# Mutating a minibinder against a fruit fly GST domain

The target was the GST C-terminal domain of probable maleylacetoacetate isomerase 1 from Drosophila melanogaster, and the starting design was a 73-residue minibinder.

Target sequence: DPVKRAKIREIVELICSGIQPLQNVSVLDHIGKDQSLQWAQHWISRGFQGLEKVLSHSAGKFCVGDELSMADICLVPQVRNARRYKADLTPYPTIVRLNQELQELDVFKATHPSTQPDCPP

Starting binder sequence: SRRWRRSYVIELAKLIVKVVLEQAGRSADEVPDSSFLNPEAAVRAAAKVVEKYDFDSGLAEAVYRFLKNFEYN

Predicted complex (target, then binder):
Amino acid sequence: DPVKRAKIREIVELICSGIQPLQNVSVLDHIGKDQSLQWAQHWISRGFQGLEKVLSHSAGKFCVGDELSMADICLVPQVRNARRYKADLTPYPTIVRLNQELQELDVFKATHPSTQPDCPP
Amino acid sequence: SRRWRRSYVIELAKLIVKVVLEQAGRSADEVPDSSFLNPEAAVRAAAKVVEKYDFDSGLAEAVYRFLKNFEYN
């Protein structure tokens, strides 16, 4: 389905090109350790505002309709990163719902970072 | 924290391969276990599967970059 594929691509690009790179170490090093948390939170908030809008129209059981796709696979680690930086996610109910439901799936439980042998708490 | 990122990248790549192959009506076993021996190989395997079975090279490149950023960050 070309329309579904295009929507999946849009979401993946938002996450992989629009949100994640702004948390890059070189940027955080520039603004210093004490303010890097607020910097990450700012850019996550801006990115999640756009992502929430797209997902509010595309989502069903999953990010795009009712079938698991790459959009879901990218969303889960991005939300984990947002929580690592203690971003406020209350404005993004679609993102929160999707992440919560996805984390209940066996495939995502097996890949959770906390189950990796060397992952810090 | 850098070591767990390499393991995590491998697991994400496996999940991408699984999802893309299943959506194409194929078994994840079509990609041999040896493709996931290290993060570099796993990332290439995931990108290759994305390009071949689901999307074009543009999305495959985005997936590649996403996974590599976890290795460095």

The site was mostly helical. The binder's first helix lay across target residues M70, I73, P77, V107 and F108 and reached the target loop running from T111 to P120. Its fourth helix shared the target's M70 and P77 and also met the target stretch from R9 to Q20.

All structures and outcomes described here came from computation, and none was measured in an experiment. Each variant was made from the best design so far, called the reference, and compared with it.

## Y8I

Y8, in the binder's first helix, rested against target residues P77, T111 and P113. Checked in silico, Y8I looked like a wash.

Isoleucine kept the target's T111 and P113, gave up P77 and reached Q116. Elsewhere, binder D54 gained a salt bridge to target R5, while binder R65 lost its hydrogen bond to target S17. Gains and losses may have cancelled, and the starting design remained the reference.

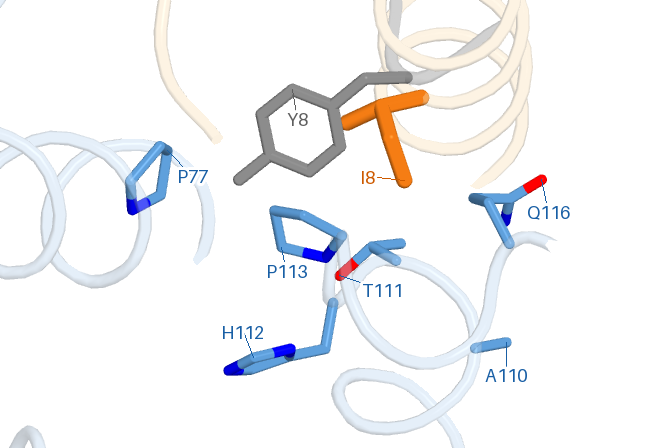
Y8I, with the old side chain in gray, the new one in orange, and target residues P77, A110, T111, H112, P113 and Q116 in blue. Only one of the repeated predictions is pictured each time, with dashes for its possible hydrogen bonds; the text goes by what most predictions agree on, which may be fewer bonds.

## F55W

F55 sat in a binder loop and only grazed target R5. With F55W, the binder's predicted affinity held steady.

Tryptophan made the same glancing contact, so the larger ring probably found no extra surface to bury. The mutation was not kept.

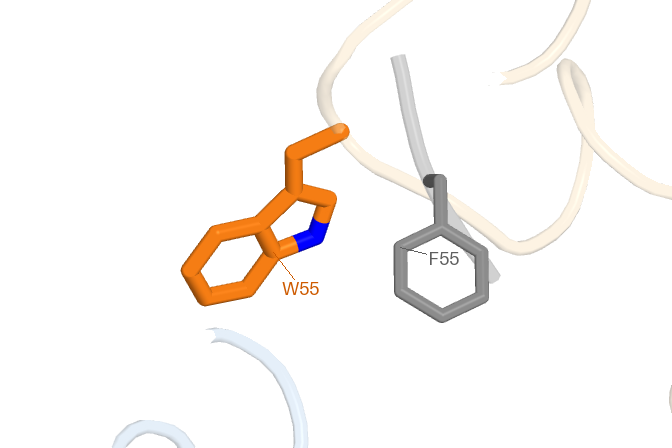
F55W, with the old binder laid onto the new pose and no target residue near enough to be drawn.

## E11Y

E11, in the binder's first helix, lay against target T111. If E11Y were tested, the prediction said, it should come out ahead of the reference.

Tyrosine spread across target F108, T111, H112 and P113 and formed a hydrogen bond to the backbone of F108. Binder W4 also gained contact with target R80 and a hydrogen bond to the backbone of target P113. A broad ring with a polar tip plausibly suited this spot, covering surface while pairing with an exposed backbone group. E11Y became the reference.

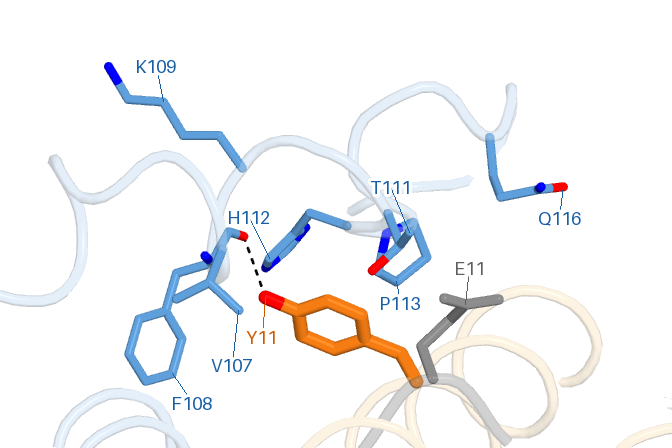
E11Y beside target residues V107, F108, K109, T111, H112, P113 and Q116.

## F70P

F70, at the end of the binder's fourth helix, leaned on target P77. In the model, the F70P variant seemed to bind less strongly than the reference.

Proline made no lasting contact with the target. It restricts the backbone and lacks the amide hydrogen that helices rely on, so it may have distorted the end of this helix. F70 stayed.

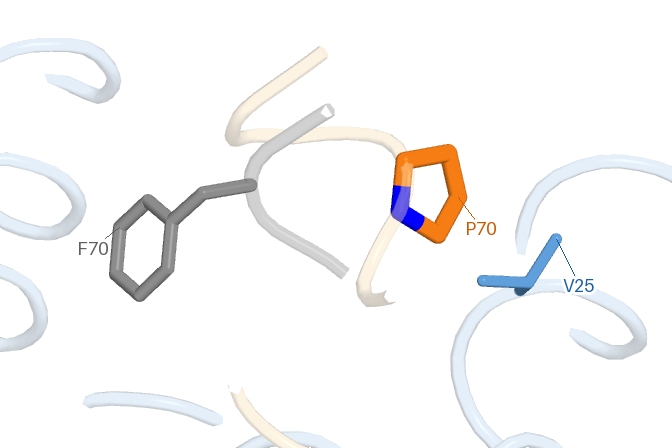
F70P and target V25, with the old binder laid onto the new pose.

## F70T

F70T replaced the same ring, the one touching target P77, with a small polar side chain. The computed comparison came out about even.

Threonine formed a hydrogen bond to target Q20, as did the backbone of binder F66, and binder R65 regained its bond to target S17. The ring was apparently dispensable when polar contacts could stand in for it. The reference was unchanged.

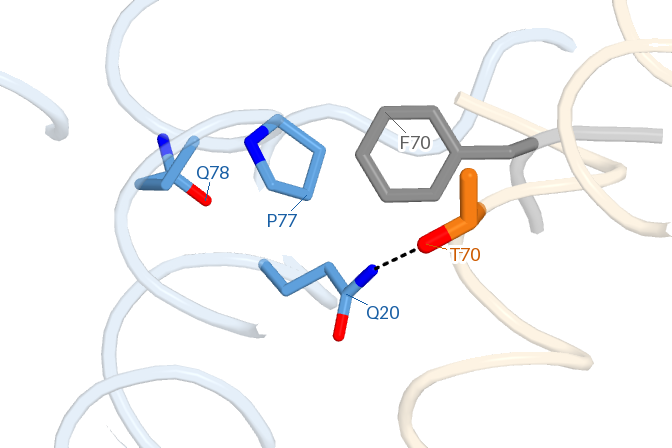
F70T with target residues Q20, P77 and Q78.

## Y8V

In the reference, binder Y8 now touched target P77, H112 and P113. When Y8V shortened that side chain, modelled affinity fell.

Valine reached only target P113. Isoleucine had been tolerated here, though before E11Y was in place, so valine may simply have been too short to cover enough of the target loop. Y8 was retained.

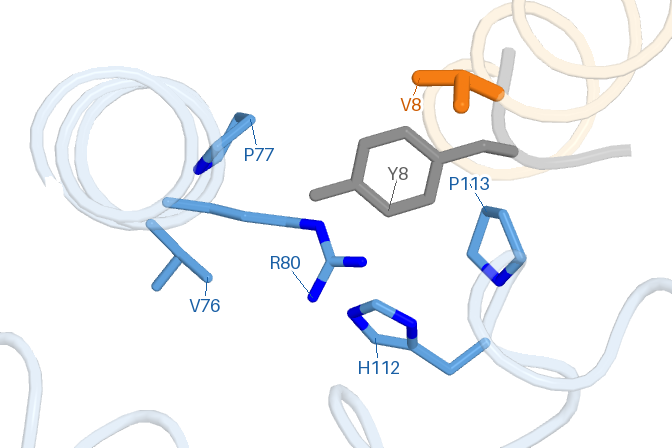
Y8V with target residues V76, P77, R80, H112 and P113.

## N73G

N73, the binder's C-terminal residue, made a backbone hydrogen bond to target R84. Put to a test, N73G would be expected to finish behind the reference.

Glycine lost that bond and merely brushed target V25. Because the bond came from the backbone, a likely cause was that glycine's flexibility let the tail drift. The variant was set aside.

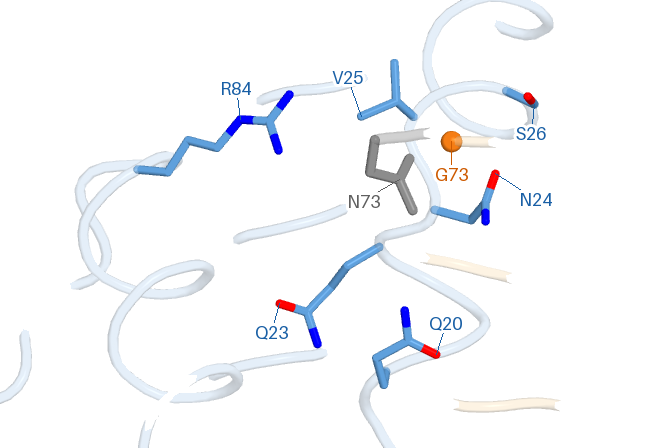
N73G with target residues Q20, Q23, N24, V25, S26 and R84.

## I16R

I16, in the binder's first helix, nestled against target M70 and I73. The I16R variant was predicted to bind far less strongly than the reference.

No reliable arrangement of the complex emerged, so there were no new contacts to read. Forcing a long, charged side chain onto a hydrophobic patch probably disrupted the core of the interface. I16 stayed.

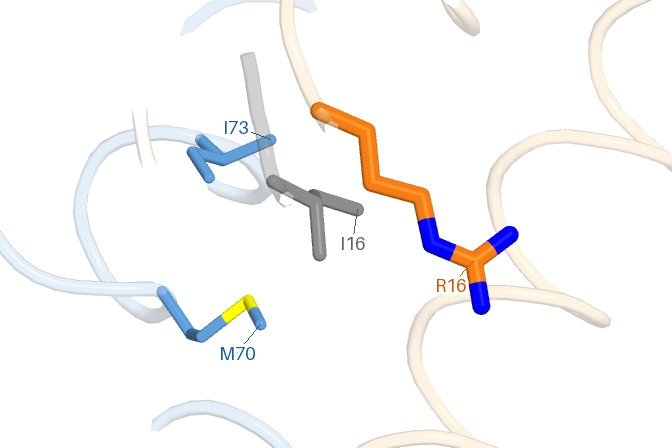
I16R with target residues M70 and I73.

## I16W

I16W put a bulky aromatic group where isoleucine had met target M70 and I73. Evaluated in silico, it looked like a downgrade.

Tryptophan held on to target M70 but lost I73, and binder V63 lost its own contact with target M70. Hydrophobicity alone was apparently not enough, as the space seemed to call for a compact side chain. The reference was kept.

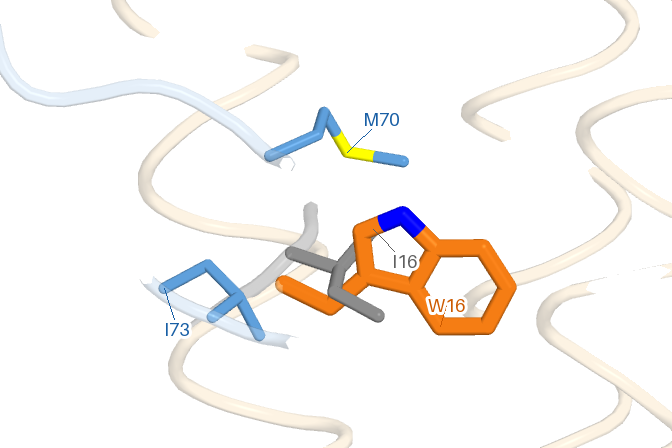
I16W with target residues M70 and I73.

## D54P

D54, in the binder's third helix, made a backbone hydrogen bond to target R5. With D54P, predicted affinity dropped steeply.

Proline had no stable contact with the target. Its rigid ring may have bent the helix and pulled the backbone away from target R5, although the lost bond alone may not account for so large a drop. The mutation was discarded.

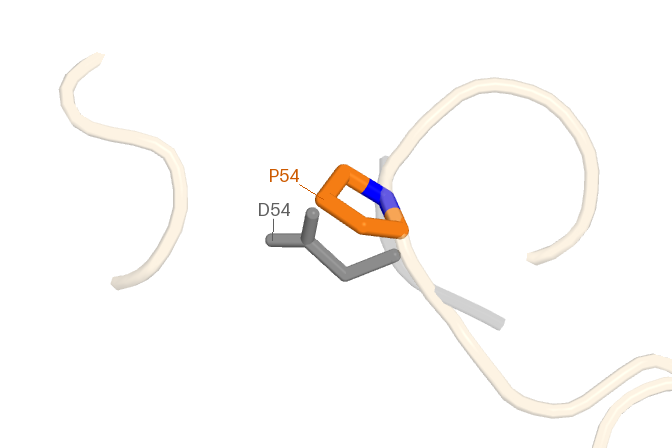
D54P, with the old binder laid onto the new pose and no target residue within drawing range.

## F70Y

F70Y added a hydroxyl to the binder ring that rested on target P77. If tested, this variant would be expected to come out level with the reference.

Tyrosine sat on target P77 as phenylalanine had, and its hydroxyl found no hydrogen-bond partner on the target, which may explain the tie. Contacts gained elsewhere, such as binder Y8 against target R80, brought no clear benefit. F70 remained.

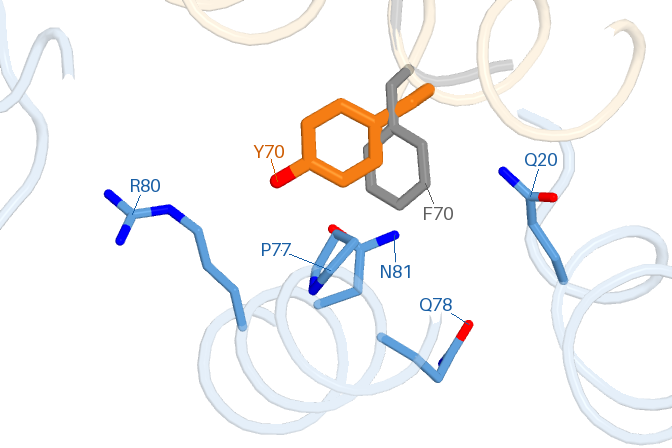
F70Y with target residues Q20, P77, Q78, R80 and N81.

## S1H

S1, at the binder's N-terminus, made a backbone hydrogen bond to target D118. By the prediction, the S1H variant seemed to bind more weakly than the reference.

Histidine lay against target P120 instead. Trading a polar anchor for a patch of packing at an exposed chain end was probably a poor exchange, and S1 was kept.

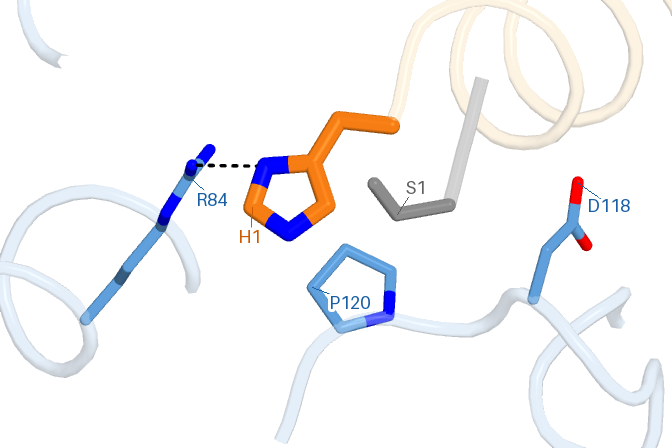
S1H with target residues R84, D118 and P120.

## Y11D

Binder Y11 covered target F108, T111, H112 and P113 and bonded to the backbone of F108. Checked computationally, Y11D looked like a step down.

Aspartate touched only target T111, and binder W4 lost its hydrogen bond to the backbone of target P113. This resembled the original glutamate, supporting the idea that a large ring served the position better than an acid. Y11 stayed.

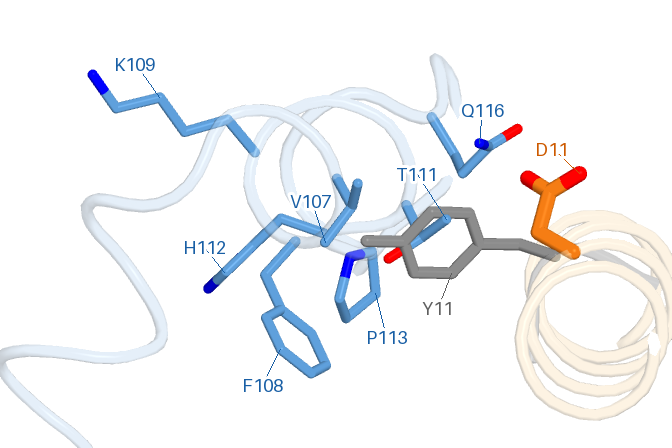
Y11D with target residues V107, F108, K109, T111, H112, P113 and Q116.

## D54E

D54E lengthened, by one carbon, the acidic binder residue whose backbone bonded to target R5. Through this change, the binder's predicted affinity rose.

Glutamate kept the backbone bond and added a salt bridge to target R5, while binder Y8 gained contact with target R80. Aspartate had formed such a bridge in the Y8I variant, so the longer side chain probably made the pairing easier or better aligned. The reference now carried E11Y/D54E.

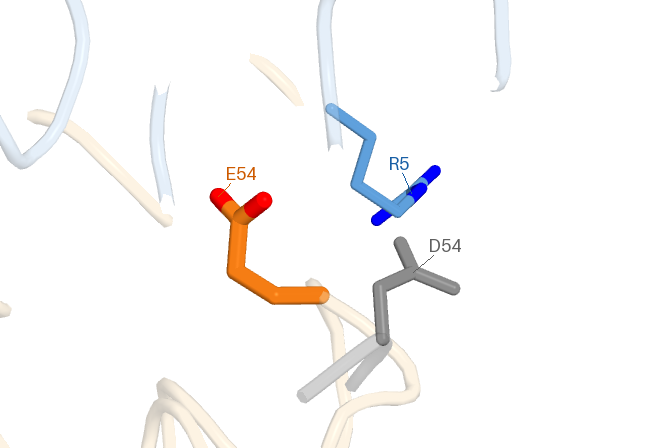
D54E with target residue R5.

## R3E

R3, in the binder's first helix, had begun with a salt bridge to target D118 but by now only skimmed it. In a test, R3E would be expected to tie with the reference.

Glutamate stayed just as marginal to target D118. Reversing the charge probably mattered little because the side chain was largely in solvent. The mutation was not carried forward.

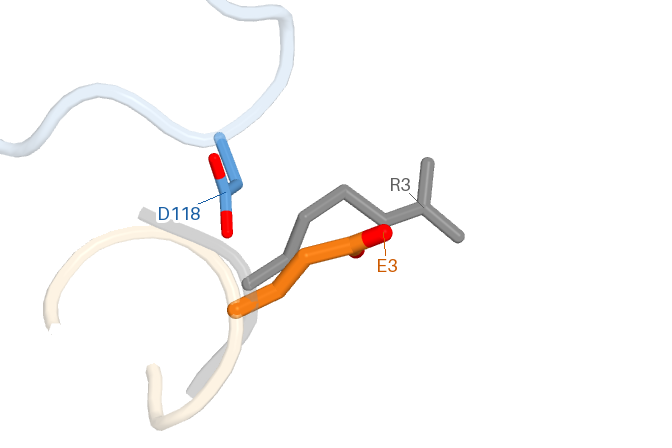
R3E with target residue D118.

## F70P revisited

Binder F70 still rested on target P77 when F70P was applied to the updated reference. The variant appeared, in the model, to bind less strongly.

This time proline touched target L22 and binder E71 formed a hydrogen bond to target Y85. However, binder L59 lost target M70, and binder W4 lost its backbone bond to target D118. Since threonine and tyrosine had both been tolerated, proline's effect on the backbone was the likelier problem than the missing ring. F70 stayed.

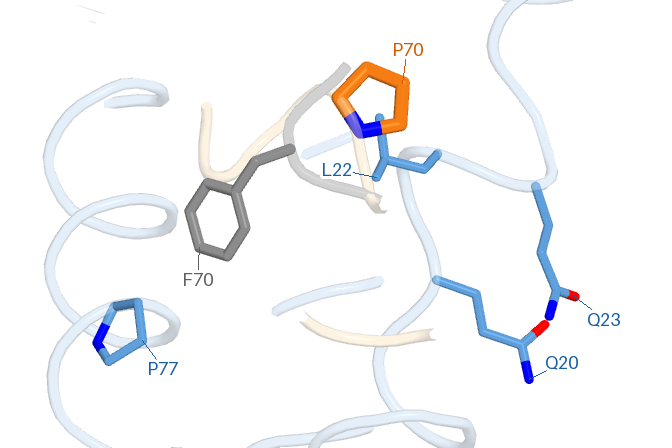
F70P with target residues Q20, L22, Q23 and P77.

## N69D

N69, in the binder's fourth helix, lay against target Q20. Checked in silico, N69D looked like a downgrade.

Aspartate kept that contact and even added a hydrogen bond to target Q20, so the local contacts did not explain the result. Binder S1 and W4 both lost their hold on target D118, which may have been the real cost, though the link to the mutation was unclear. N69 was retained.

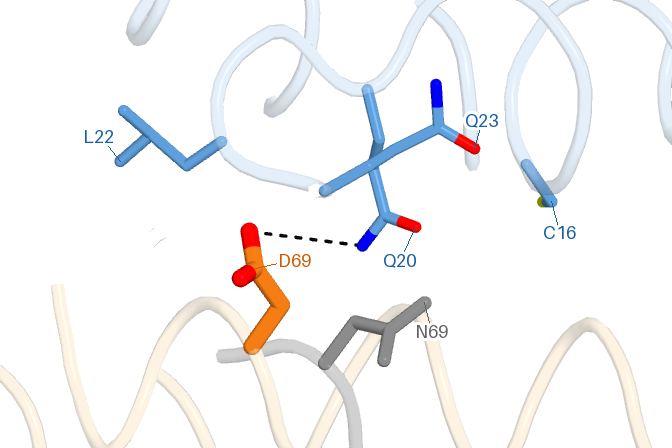
N69D with target residues C16, Q20, L22 and Q23.

## The final design

The best design was E11Y/D54E. It was predicted to be far better than the starting binder, and its interface was modelled with confidence.

Final binder sequence: SRRWRRSYVIYLAKLIVKVVLEQAGRSADEVPDSSFLNPEAAVRAAAKVVEKYEFDSGLAEAVYRFLKNFEYN

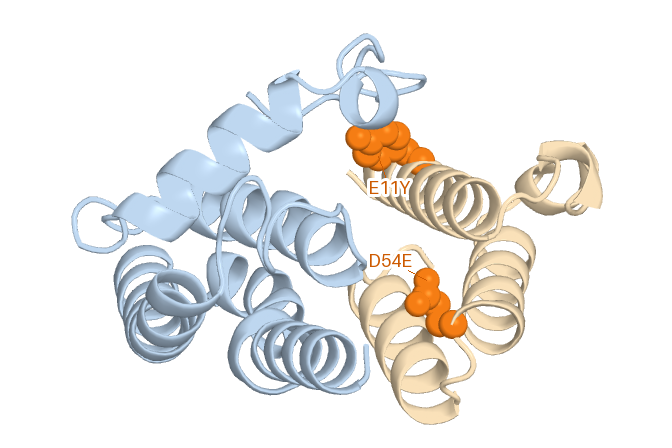
The whole final complex, with the target in pale blue, the binder in pale orange and the side chains changed by E11Y/D54E as orange spheres.

## What this target wants from a binder

The predictions favored a closely fitted hydrophobic core. Binder L12, L15, I16 and V19 on the first helix, with L59, V63 and F66 on the fourth, covered the surface around target M70, I73 and P77. Of these, only position 16 was varied, and it preferred compact isoleucine to bulky tryptophan and especially to charged arginine.

Along the target's loop from T111 to P120, the models favored large side chains. Tyrosine at binder position 11 offered both packing and a hydrogen bond to the backbone of target F108, position 8 seemed to need more reach than valine, and binder W4, never varied, lay across the loop. At the rim, they favored glutamate at binder position 54 to pair with target R5, and retaining binder S1, N69 and N73.

Binder positions 3 and 55 tolerated the changes tried, and position 70 accepted phenylalanine, tyrosine or threonine. The main things to avoid, by these predictions, were proline at binder positions 54 and 70, charge or bulk at 16, an acid at 11 or 69, and changes at the chain ends that gave up backbone hydrogen bonds to the target.